Engineer: The target is a bacterial CSD domain-containing protein: MAEERILGVVKWFDNSKGFGFIQRPGEDDVFVHYRAIRGDGYRTLKDGQTVDFQIIEGPKGFSAEDVGVIDAPIAPPQLMEANYPN

The starting antibody Fv, numbered sequentially along each chain, is: VH: DVQLVESGGGLVQPGGSRKLSCAASGFIINRHSSHWVRQAPEKGLEWVAYISTRQYDIYYADTVKGRFTISRDNPKNTLFLQMTSLRSEDTAMYYCARSYRRANNPAYILKVWGAGTTVTVSS VL: DIQLTQSPASLAVSLGQRVTISCRASESLEFFTFQLLQWYQQKPGQPPKLLIYAASKLESGVPARFSGSGSGTDFSLNIHPVEEDDIAMYFCQQPDEFPYTFGGGTKLEIK

Backbone model:
Amino acid sequence: MAEERILGVVKWFDNSKGFGFIQRPGEDDVFVHYRAIRGDGYRTLKDGQTVDFQIIEGPKGFSAEDVGVIDAPIAPPQLMEANYPN
Amino acid sequence: DVQLVESGGGLVQPGGSRKLSCAASGFIINRHSSHWVRQAPEKGLEWVAYISTRQYDIYYADTVKGRFTISRDNPKNTLFLQMTSLRSEDTAMYYCARSYRRANNPAYILKVWGAGTTVTVSS
Amino acid sequence: DIQLTQSPASLAVSLGQRVTISCRASESLEFFTFQLLQWYQQKPGQPPKLLIYAASKLESGVPARFSGSGSGTDFSLNIHPVEEDDIAMYFCQQPDEFPYTFGGGTKLEIK
């Protein structure tokens, strides 16, 4: 089984509580905890950031690991649909 | 129009085998994790088995481990429960269920259930 | 394994009264700010139907006379006012870890 990097958009992340959700088009949201965010310093995300991550599936559902913030690509038609919350 | 339909139940003798099917319609079975849950007559619910979206994670209740096998045929859009070494305690209505996650909730719910199929283990 | 203990096992009430069903977990069901305890209703001859998730959140299409509360290990389902349509079995369930477990059930009847 290959390591798969999934693209998603941060739905919201609560810095004081240290968790949030990443949305994917047509898929269930993915839970993200601050410990899963890649980096050495202050681990945080902002609403609307594009990220890539590894997905873990367990008894609670989907969770993200090894989350990296990536630059927003230019994606005219797809970008509008990716911004819907769910 | 999301639906799960179980089949393959019936009467079987102790020590026997039975394969249950759960046909999915209105969604793609391998895009969701799936469960088998059973209920003995006039009794409570017992979770039996789980299979993840990628078929790498499979879990069983201790009461069935080593005797039951959950599997999925993705081209047929169907979930299975292969039961062997059946005992009278396995007599139950067997439901398949699909996991679903509500918005802003970190845990799965079992939202979509089939109507069930009955397995009766009787000597 | 997380054991869920429901009480009472059965009860009969008059229409319009309040029902409270208790569910106790052998371990805390707290996950961050969430309480991972769910309630299902099962009418005779039907599969279970979700009523409440995250201890207190009402599932879509479920009447507002159902409510859930609790935290940690102690949870309750409340039904007020009780209607004839509420004759059913009620189960709590935890989705926190495998094996998923259900409470033993509570049978609600109208007297």
């Amino acid at each position: 089984m290959a390591e798969e990097r999934i693209l998603g958009v941060v739905k919201w992340f609560d810095n004081s509580k240290g968790f949030g959700f990443i949305q994917r088009p047509g898929e269930d949201d993915v839970f993200v905890h601050y410990r899963a965010i890649r980096g050495d310093g202050y681990r945080t995300l902002k609403d609307g950031q594009t990220v890539d991550f590894q997905i873990i599936e367990g008894p609670k559902g989907f969770s993200a690991e090894d989350v990296g913030v990536i630059d927003a690509p230019i994606a005219p038609p797809q970008l509008m649909e990716a911004n819907y919350p769910n | 129009d999301v639906q799960l339909v179980e089949s393959g139940g019936g009467l079987v003798q102790p020590g026997g085998s039975r394969k249950l099917s759960c046909a999915a319609s209105g969604f793609i079975i391998n895009r969701h994790s799936s469960h088998w849950v059973r209920q003995a007559p006039e009794k409570g619910l017992e979770w039996v088995a789980y299979i993840s979206t990628r078929q790498y994670d499979i879990y069983y209740a201790d009461t069935v481990k080593g005797r039951f096998t959950i599997s999925r045929d993705n081209p047929k859009n169907t979930l299975f429960l292969q039961m062997t070494s059946l005992r009278s305690e396995d007599t139950a209505m067997y439901y398949c269920a699909r996991s679903y996650r509500r918005a802003n909730n970190p845990a799965y719910i079992l939202k979509v259930w089939g109507a069930g199929t009955t397995v009766t283990v009787s000597s | 394994d997380i054991q869920l203990t429901q009480s009472p096992a059965s009860l009969a009430v008059s229409l319009g009264q309040r029902v409270t069903i208790s569910c106790r977990a052998s371990e805390s069901l707290e996950f961050f700010t969430f309480q991972l305890l769910q309630w299902y209703q099962q009418k005779p001859g039907q599969p279970p139907k979700l009523l409440i998730y995250a201890a207190s959140k009402l599932e879509s299409g479920v009447p507002a006379r159902f409510s859930g509360s609790g935290s940690g290990t102690d949870f309750s389902l409340n039904i007020h006012p009780v209607e004839e349509d509420d004759i059913a079995m009620y189960f709590c369930q935890q989705p926190d870890e495998f094996p998923y477990t259900f409470g033993g059930g509570t049978k609600l009847e109208i007297k």

Analyst: The structures here are modelled, and every effect on binding is predicted from them rather than measured.

Engineer: Take asparagine in place of heavy Ser52, which rests against target Glu57, and arginine in place of light Tyr100, which packs against target Pro59 and hydrogen-bonds to its backbone. Does the pair reduce affinity?

Analyst: Yes, it reduces predicted affinity, so the starting design remains the parent. No reliable pose emerges, and neither mutation can be blamed alone.

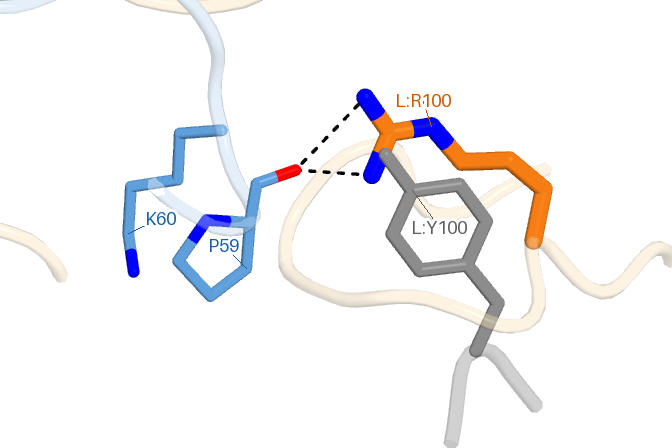
Arginine (orange) in place of light Tyr100 (gray), with target Pro59 and Lys60 (blue). These views use one predicted model apiece and draw its polar contacts as dashes; only those that persist from model to model count as bonds in the text.

Engineer: Heavy Ser33 in CDR-H1 grazes target Glu57. Would asparagine in its place give me a better binder?

Analyst: No, a worse one is predicted. Its placement is too uncertain to assign contacts, though a larger side chain may fit poorly here.

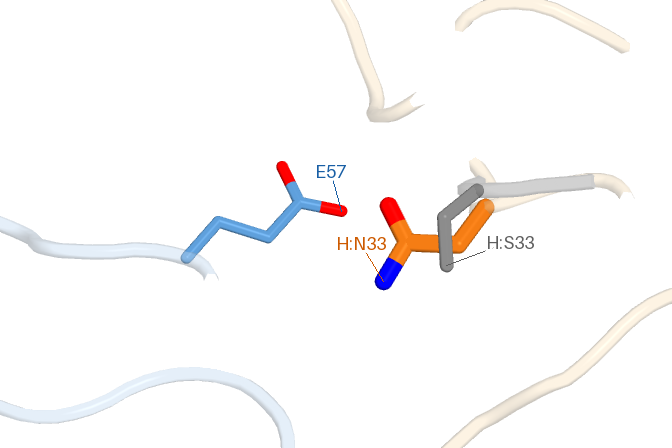
Asparagine in place of heavy Ser33, laid onto the parent's pose, with target Glu57.

Engineer: Heavy Ala107 in CDR-H3 just brushes target Lys60. With valine in its place, is the design expected to keep, gain or lose binding?

Analyst: It is expected to gain binding, and becomes the parent. Valine still only brushes Lys60, while heavy Tyr108 loses its backbone hydrogen bond to that lysine and light Phe34 leaves target Phe21. The contacts don't explain the gain.

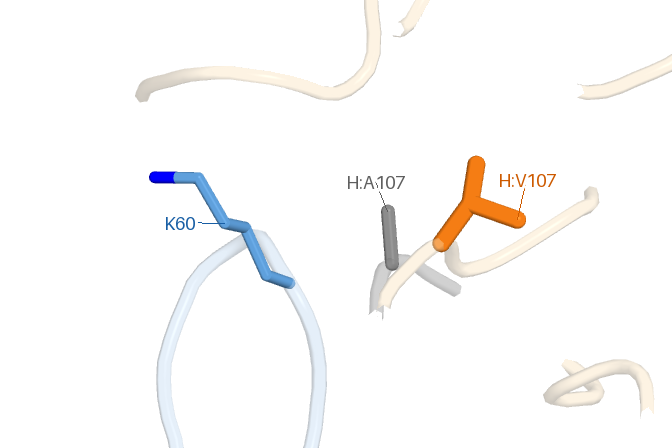
Valine in place of heavy Ala107, with target Lys60.

Engineer: Light Asp96 in CDR-L3 holds target Lys60 through a salt bridge and a backbone hydrogen bond. Does leucine in its place reduce affinity?

Analyst: Yes, predicted affinity falls sharply. The backbone bond survives, but the salt bridge goes, and heavy Arg101 comes off target Gly61. Leucine is similar in size but cannot balance the lysine's charge, which suggests the charge pairing matters.

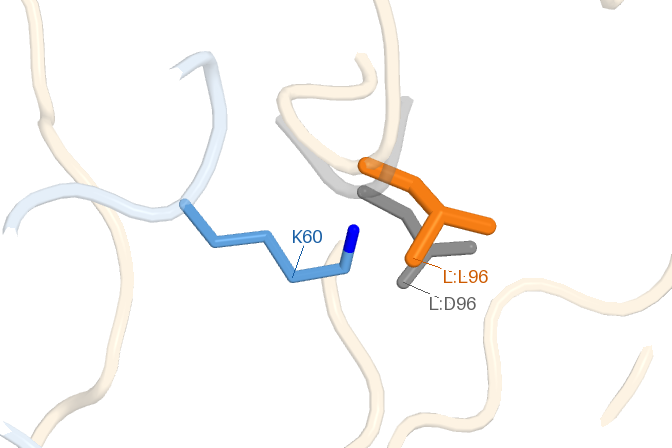
Leucine in place of light Asp96, with target Lys60.

Engineer: Its neighbour, light Glu97, scarcely reaches target Pro59. Would phenylalanine in its place give me a better binder?

Analyst: No, the prediction is a worse binder. The ring only skims target Pro59 and Lys60. It may leave a hydrophobic group exposed while removing a helpful negative charge near the lysine.

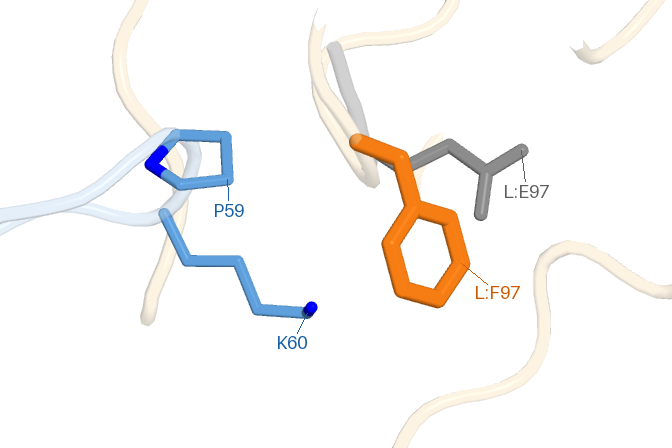
Phenylalanine in place of light Glu97, with target Pro59 and Lys60.

Engineer: Heavy Asp57 in CDR-H2 makes glancing contact with target Glu57. Should tyrosine in its place keep, gain or lose binding?

Analyst: It is predicted to lose binding. Tyrosine packs against the glutamate and removes a potential repulsion, so the contacts don't account for the loss.

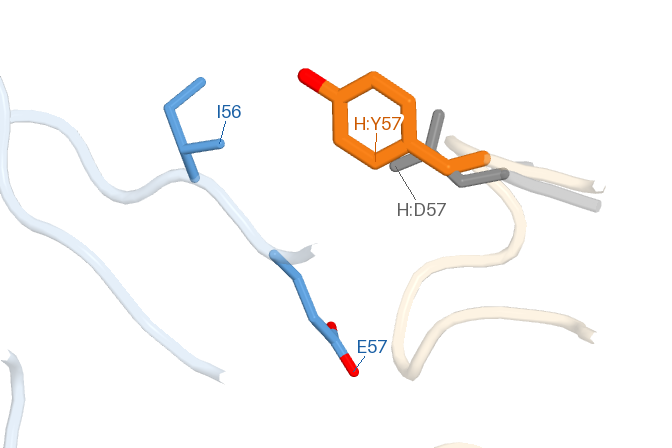
Tyrosine in place of heavy Asp57, with target Ile56 and Glu57.

Engineer: Consider arginine in place of light Pro95, which grazes target Pro59 and Lys60, with phenylalanine in place of light Tyr100, which packs against and hydrogen-bonds to that Pro59. Does this reduce affinity?

Analyst: Yes, by a large predicted margin, and no dependable pose emerges. Phenylalanine lacks the hydrogen-bonding hydroxyl, while arginine could reshape CDR-L3 and repel the target lysine. Both designs that replace light Tyr100 fare worse, but neither isolates its role.

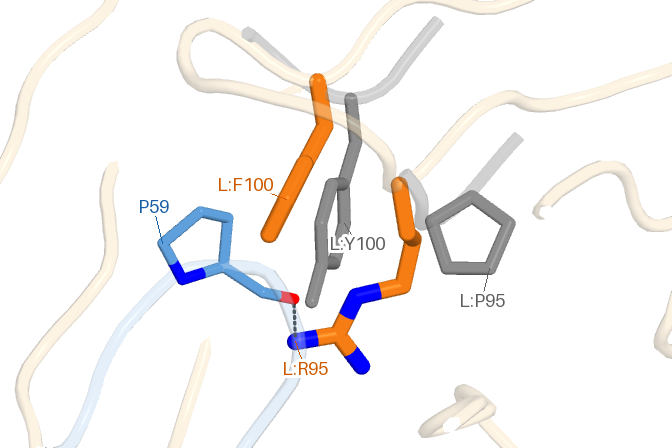
Arginine in place of light Pro95 and phenylalanine in place of light Tyr100, with target Pro59.

Engineer: Heavy Thr53 lies against target Glu57, hydrogen-bonding through both backbone and side chain, while heavy Lys111 has no lasting target contact. Would lysine in place of Thr53 and threonine in place of Lys111 give me a better binder?

Analyst: No, a worse one is expected. Heavy Lys53 keeps the backbone bond, forms a salt bridge with target Glu27 and leans on target Phe62. Heavy Ser33 gains a hydrogen bond to target Glu57, but heavy Asp57 now sits near that like charge. Losing threonine's grip may outweigh the gains, though the mutations cannot be separated.

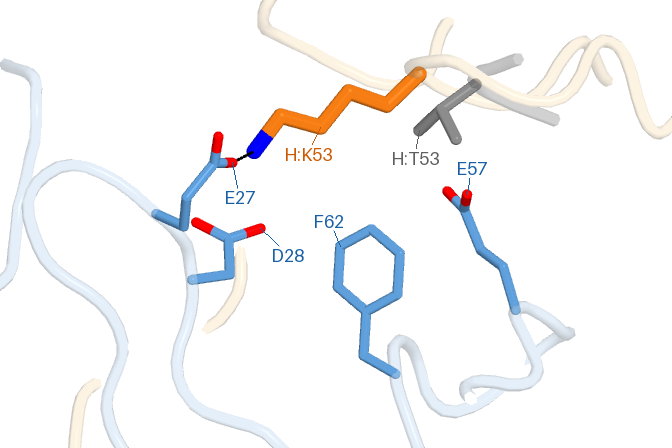
Lysine in place of heavy Thr53, with target Glu27, Asp28, Glu57 and Phe62.

Engineer: Heavy Arg101 in CDR-H3 hydrogen-bonds to the backbone of target Asp29, Lys60 and Phe62, and rests on target Gly61. With asparagine in its place, is binding kept, gained or lost?

Analyst: A gain is predicted, so this becomes the parent, carrying heavy Val107 along. Asparagine settles against target Asp28, and Val107 gains a backbone-to-backbone hydrogen bond with target Lys60. The shorter polar side chain may let the loop seat more closely.

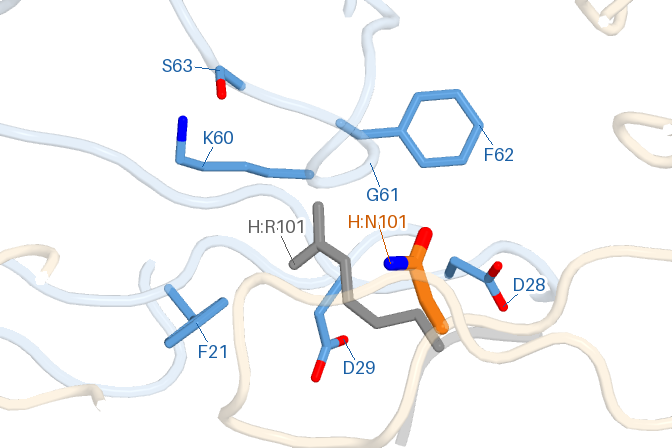
Asparagine in place of heavy Arg101, with target residues including Asp28, Asp29, Lys60, Gly61 and Phe62.

Engineer: In this parent, heavy Ser33 hydrogen-bonds to target Glu57. Does aspartate in place of the serine reduce affinity?

Analyst: Yes, it lowers computed affinity. The hydrogen bond gives way to neighbouring negative charges, and heavy Tyr50 loses its own bond to that glutamate. Repulsion probably contributes, but neutral asparagine also fares worse here, so size may matter too.

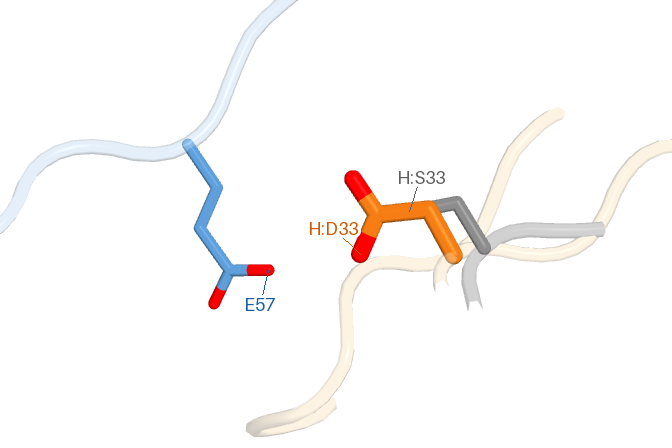
Aspartate in place of heavy Ser33, with target Glu57.

Engineer: Heavy Tyr108 hydrogen-bonds to target Glu57 and lies on target Gly61, while light Phe98 covers target Gly58 and Pro59. Would leucine in place of Tyr108 and tryptophan in place of Phe98 give me a better binder?

Analyst: Yes, a better one is predicted, and both mutations enter the parent. Each keeps its packing partners, and heavy Asn101 now meets target Gly61. Target Glu57, however, loses its hydrogen bonds from heavy Tyr108 and Tyr50 and has heavy Asp57 close by. A broader ring and a smaller leucine may fit the target loop better, but neither earns the credit alone.

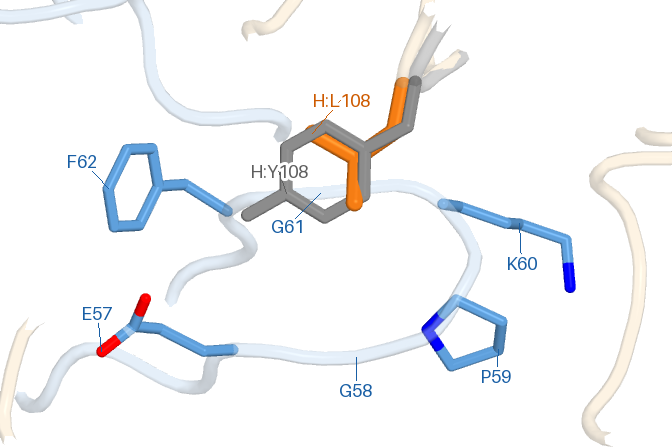
Leucine in place of heavy Tyr108, with target Glu57 through Phe62.

Engineer: Heavy Arg31 in CDR-H1 forms a salt bridge with target Glu27. Should tyrosine in its place keep, gain or lose binding?

Analyst: It is expected to keep about the same binding, so the parent stays. Tyrosine finds no stable contact, and heavy Asn104 stops packing against target Trp12. The salt bridge appears dispensable, perhaps because water screens it.

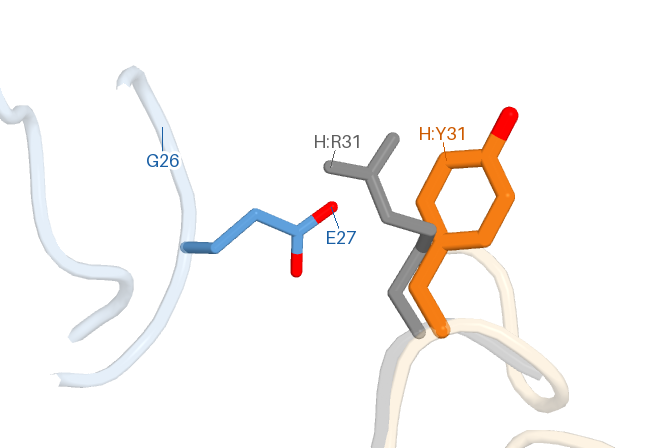
Tyrosine in place of heavy Arg31, with target Gly26 and Glu27.

Engineer: Combine tyrosine in place of heavy Arg31, the partner of target Glu27, with alanine in place of heavy Ser33, which now lacks a steady contact. Does that reduce affinity?

Analyst: No, predicted affinity is roughly unchanged, and the parent stays. Neither new residue engages the target consistently. Tolerating alanine, unlike asparagine or aspartate, suggests that small size matters more than the hydroxyl at heavy position 33.

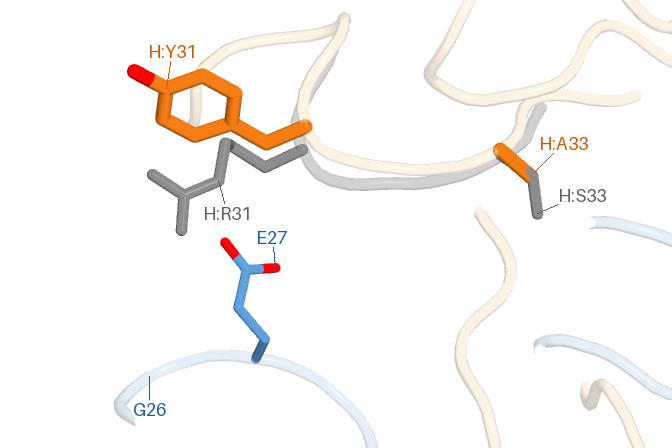
Tyrosine in place of heavy Arg31 and alanine in place of heavy Ser33, with target Gly26 and Glu27.

Engineer: Heavy Tyr50 now only skims target Glu57 and Gly58. Heavy Asn104 hydrogen-bonds to target Lys11 and Trp12 and packs against the latter. Would threonine in place of Tyr50 and aspartate in place of Asn104 give me a better binder?

Analyst: No, a far worse one is predicted. Threonine makes no lasting contact. Aspartate keeps the tryptophan contacts and forms a salt bridge with target Lys11, but sits near target Asp29. That repulsion, or losing the tyrosine's bulk, could be responsible, even though heavy Asp57 no longer crowds target Glu57.

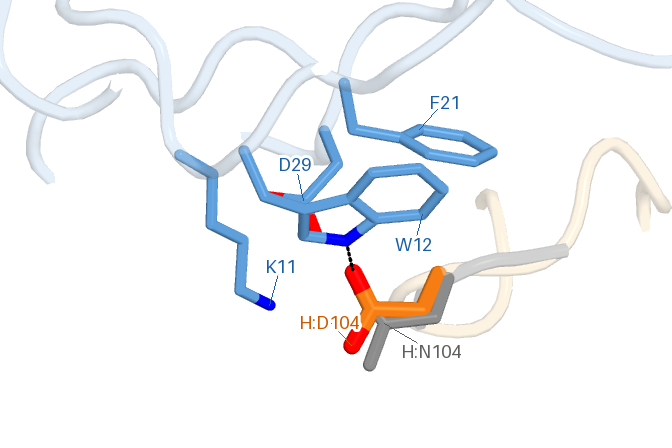
Aspartate in place of heavy Asn104, with target Lys11, Trp12, Phe21 and Asp29.

Engineer: Heavy Arg54 forms a salt bridge with target Glu4, and light Phe31 packs against target Phe31 and Lys60. With aspartate in place of heavy Arg54 and tryptophan in place of light Phe31, is binding kept, gained or lost?

Analyst: It is predicted to stay about level, and the parent is retained. Tryptophan keeps the same partners, while aspartate trades the salt bridge for a position near target Glu57. Heavy Asp57 no longer sits close to that glutamate, and heavy Asn104 and Pro106 lose their packing against target Trp12 and Phe31, respectively. The mutations may each be neutral or may cancel.

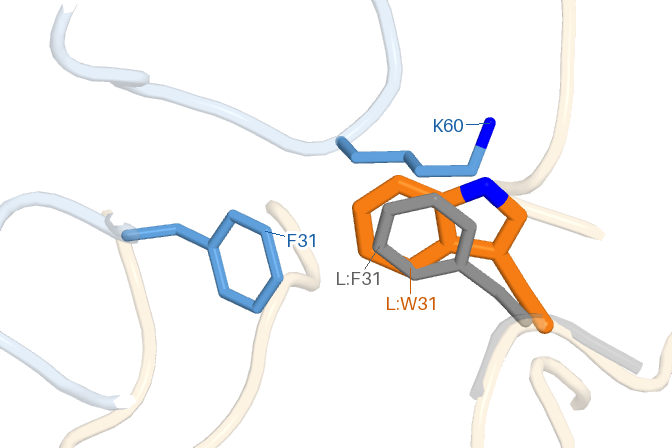
Tryptophan in place of light Phe31, with target Phe31 and Lys60.

Engineer: Which design is best overall?

Analyst: The one carrying heavy Asn101, Val107 and Leu108 with light Trp98. It is predicted to bind far better than the start, with a confidently modelled interface: VH: DVQLVESGGGLVQPGGSRKLSCAASGFIINRHSSHWVRQAPEKGLEWVAYISTRQYDIYYADTVKGRFTISRDNPKNTLFLQMTSLRSEDTAMYYCARSYNRANNPVLILKVWGAGTTVTVSS VL: DIQLTQSPASLAVSLGQRVTISCRASESLEFFTFQLLQWYQQKPGQPPKLLIYAASKLESGVPARFSGSGSGTDFSLNIHPVEEDDIAMYFCQQPDEWPYTFGGGTKLEIK

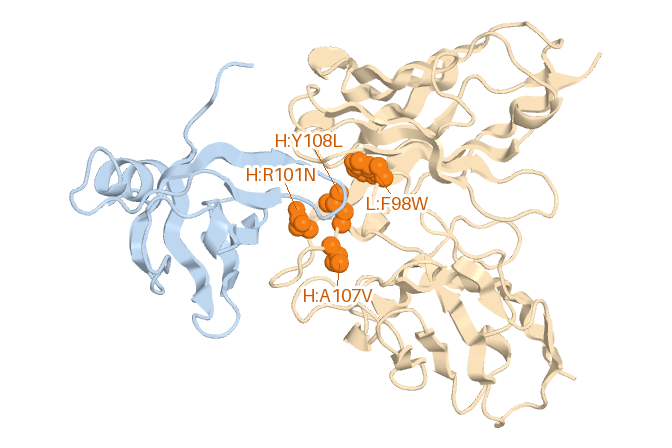
The final complex, with the target pale blue, the binder pale orange and the mutated side chains as orange spheres.

Engineer: What does this target want from a binder?

Analyst: The predictions favor a close fit around the target loop from Gly58 to Gly61. That means an acid at light 96 for target Lys60, a short polar side chain at heavy 101, valine at heavy 107, and leucine at heavy 108 together with tryptophan at light 98. Light Pro95 and Tyr100 look worth keeping, as do heavy Thr53 against target Glu57 and heavy Asn104 against target Lys11 and Trp12, though that evidence comes from paired mutations.

Light Phe31, Phe32 and Phe34 and heavy Pro106 cover the target's aromatic patch of Phe19, Phe31 and His33, although their individual contributions are not isolated. The salt bridge from heavy Arg31 seems optional.

The predictions favor keeping heavy 33 small and uncharged. They disfavor leucine at light 96, phenylalanine at light 97 and tyrosine at heavy 57, each of which trades an acid for a more hydrophobic group. A new salt bridge alone is no assurance of better predicted binding.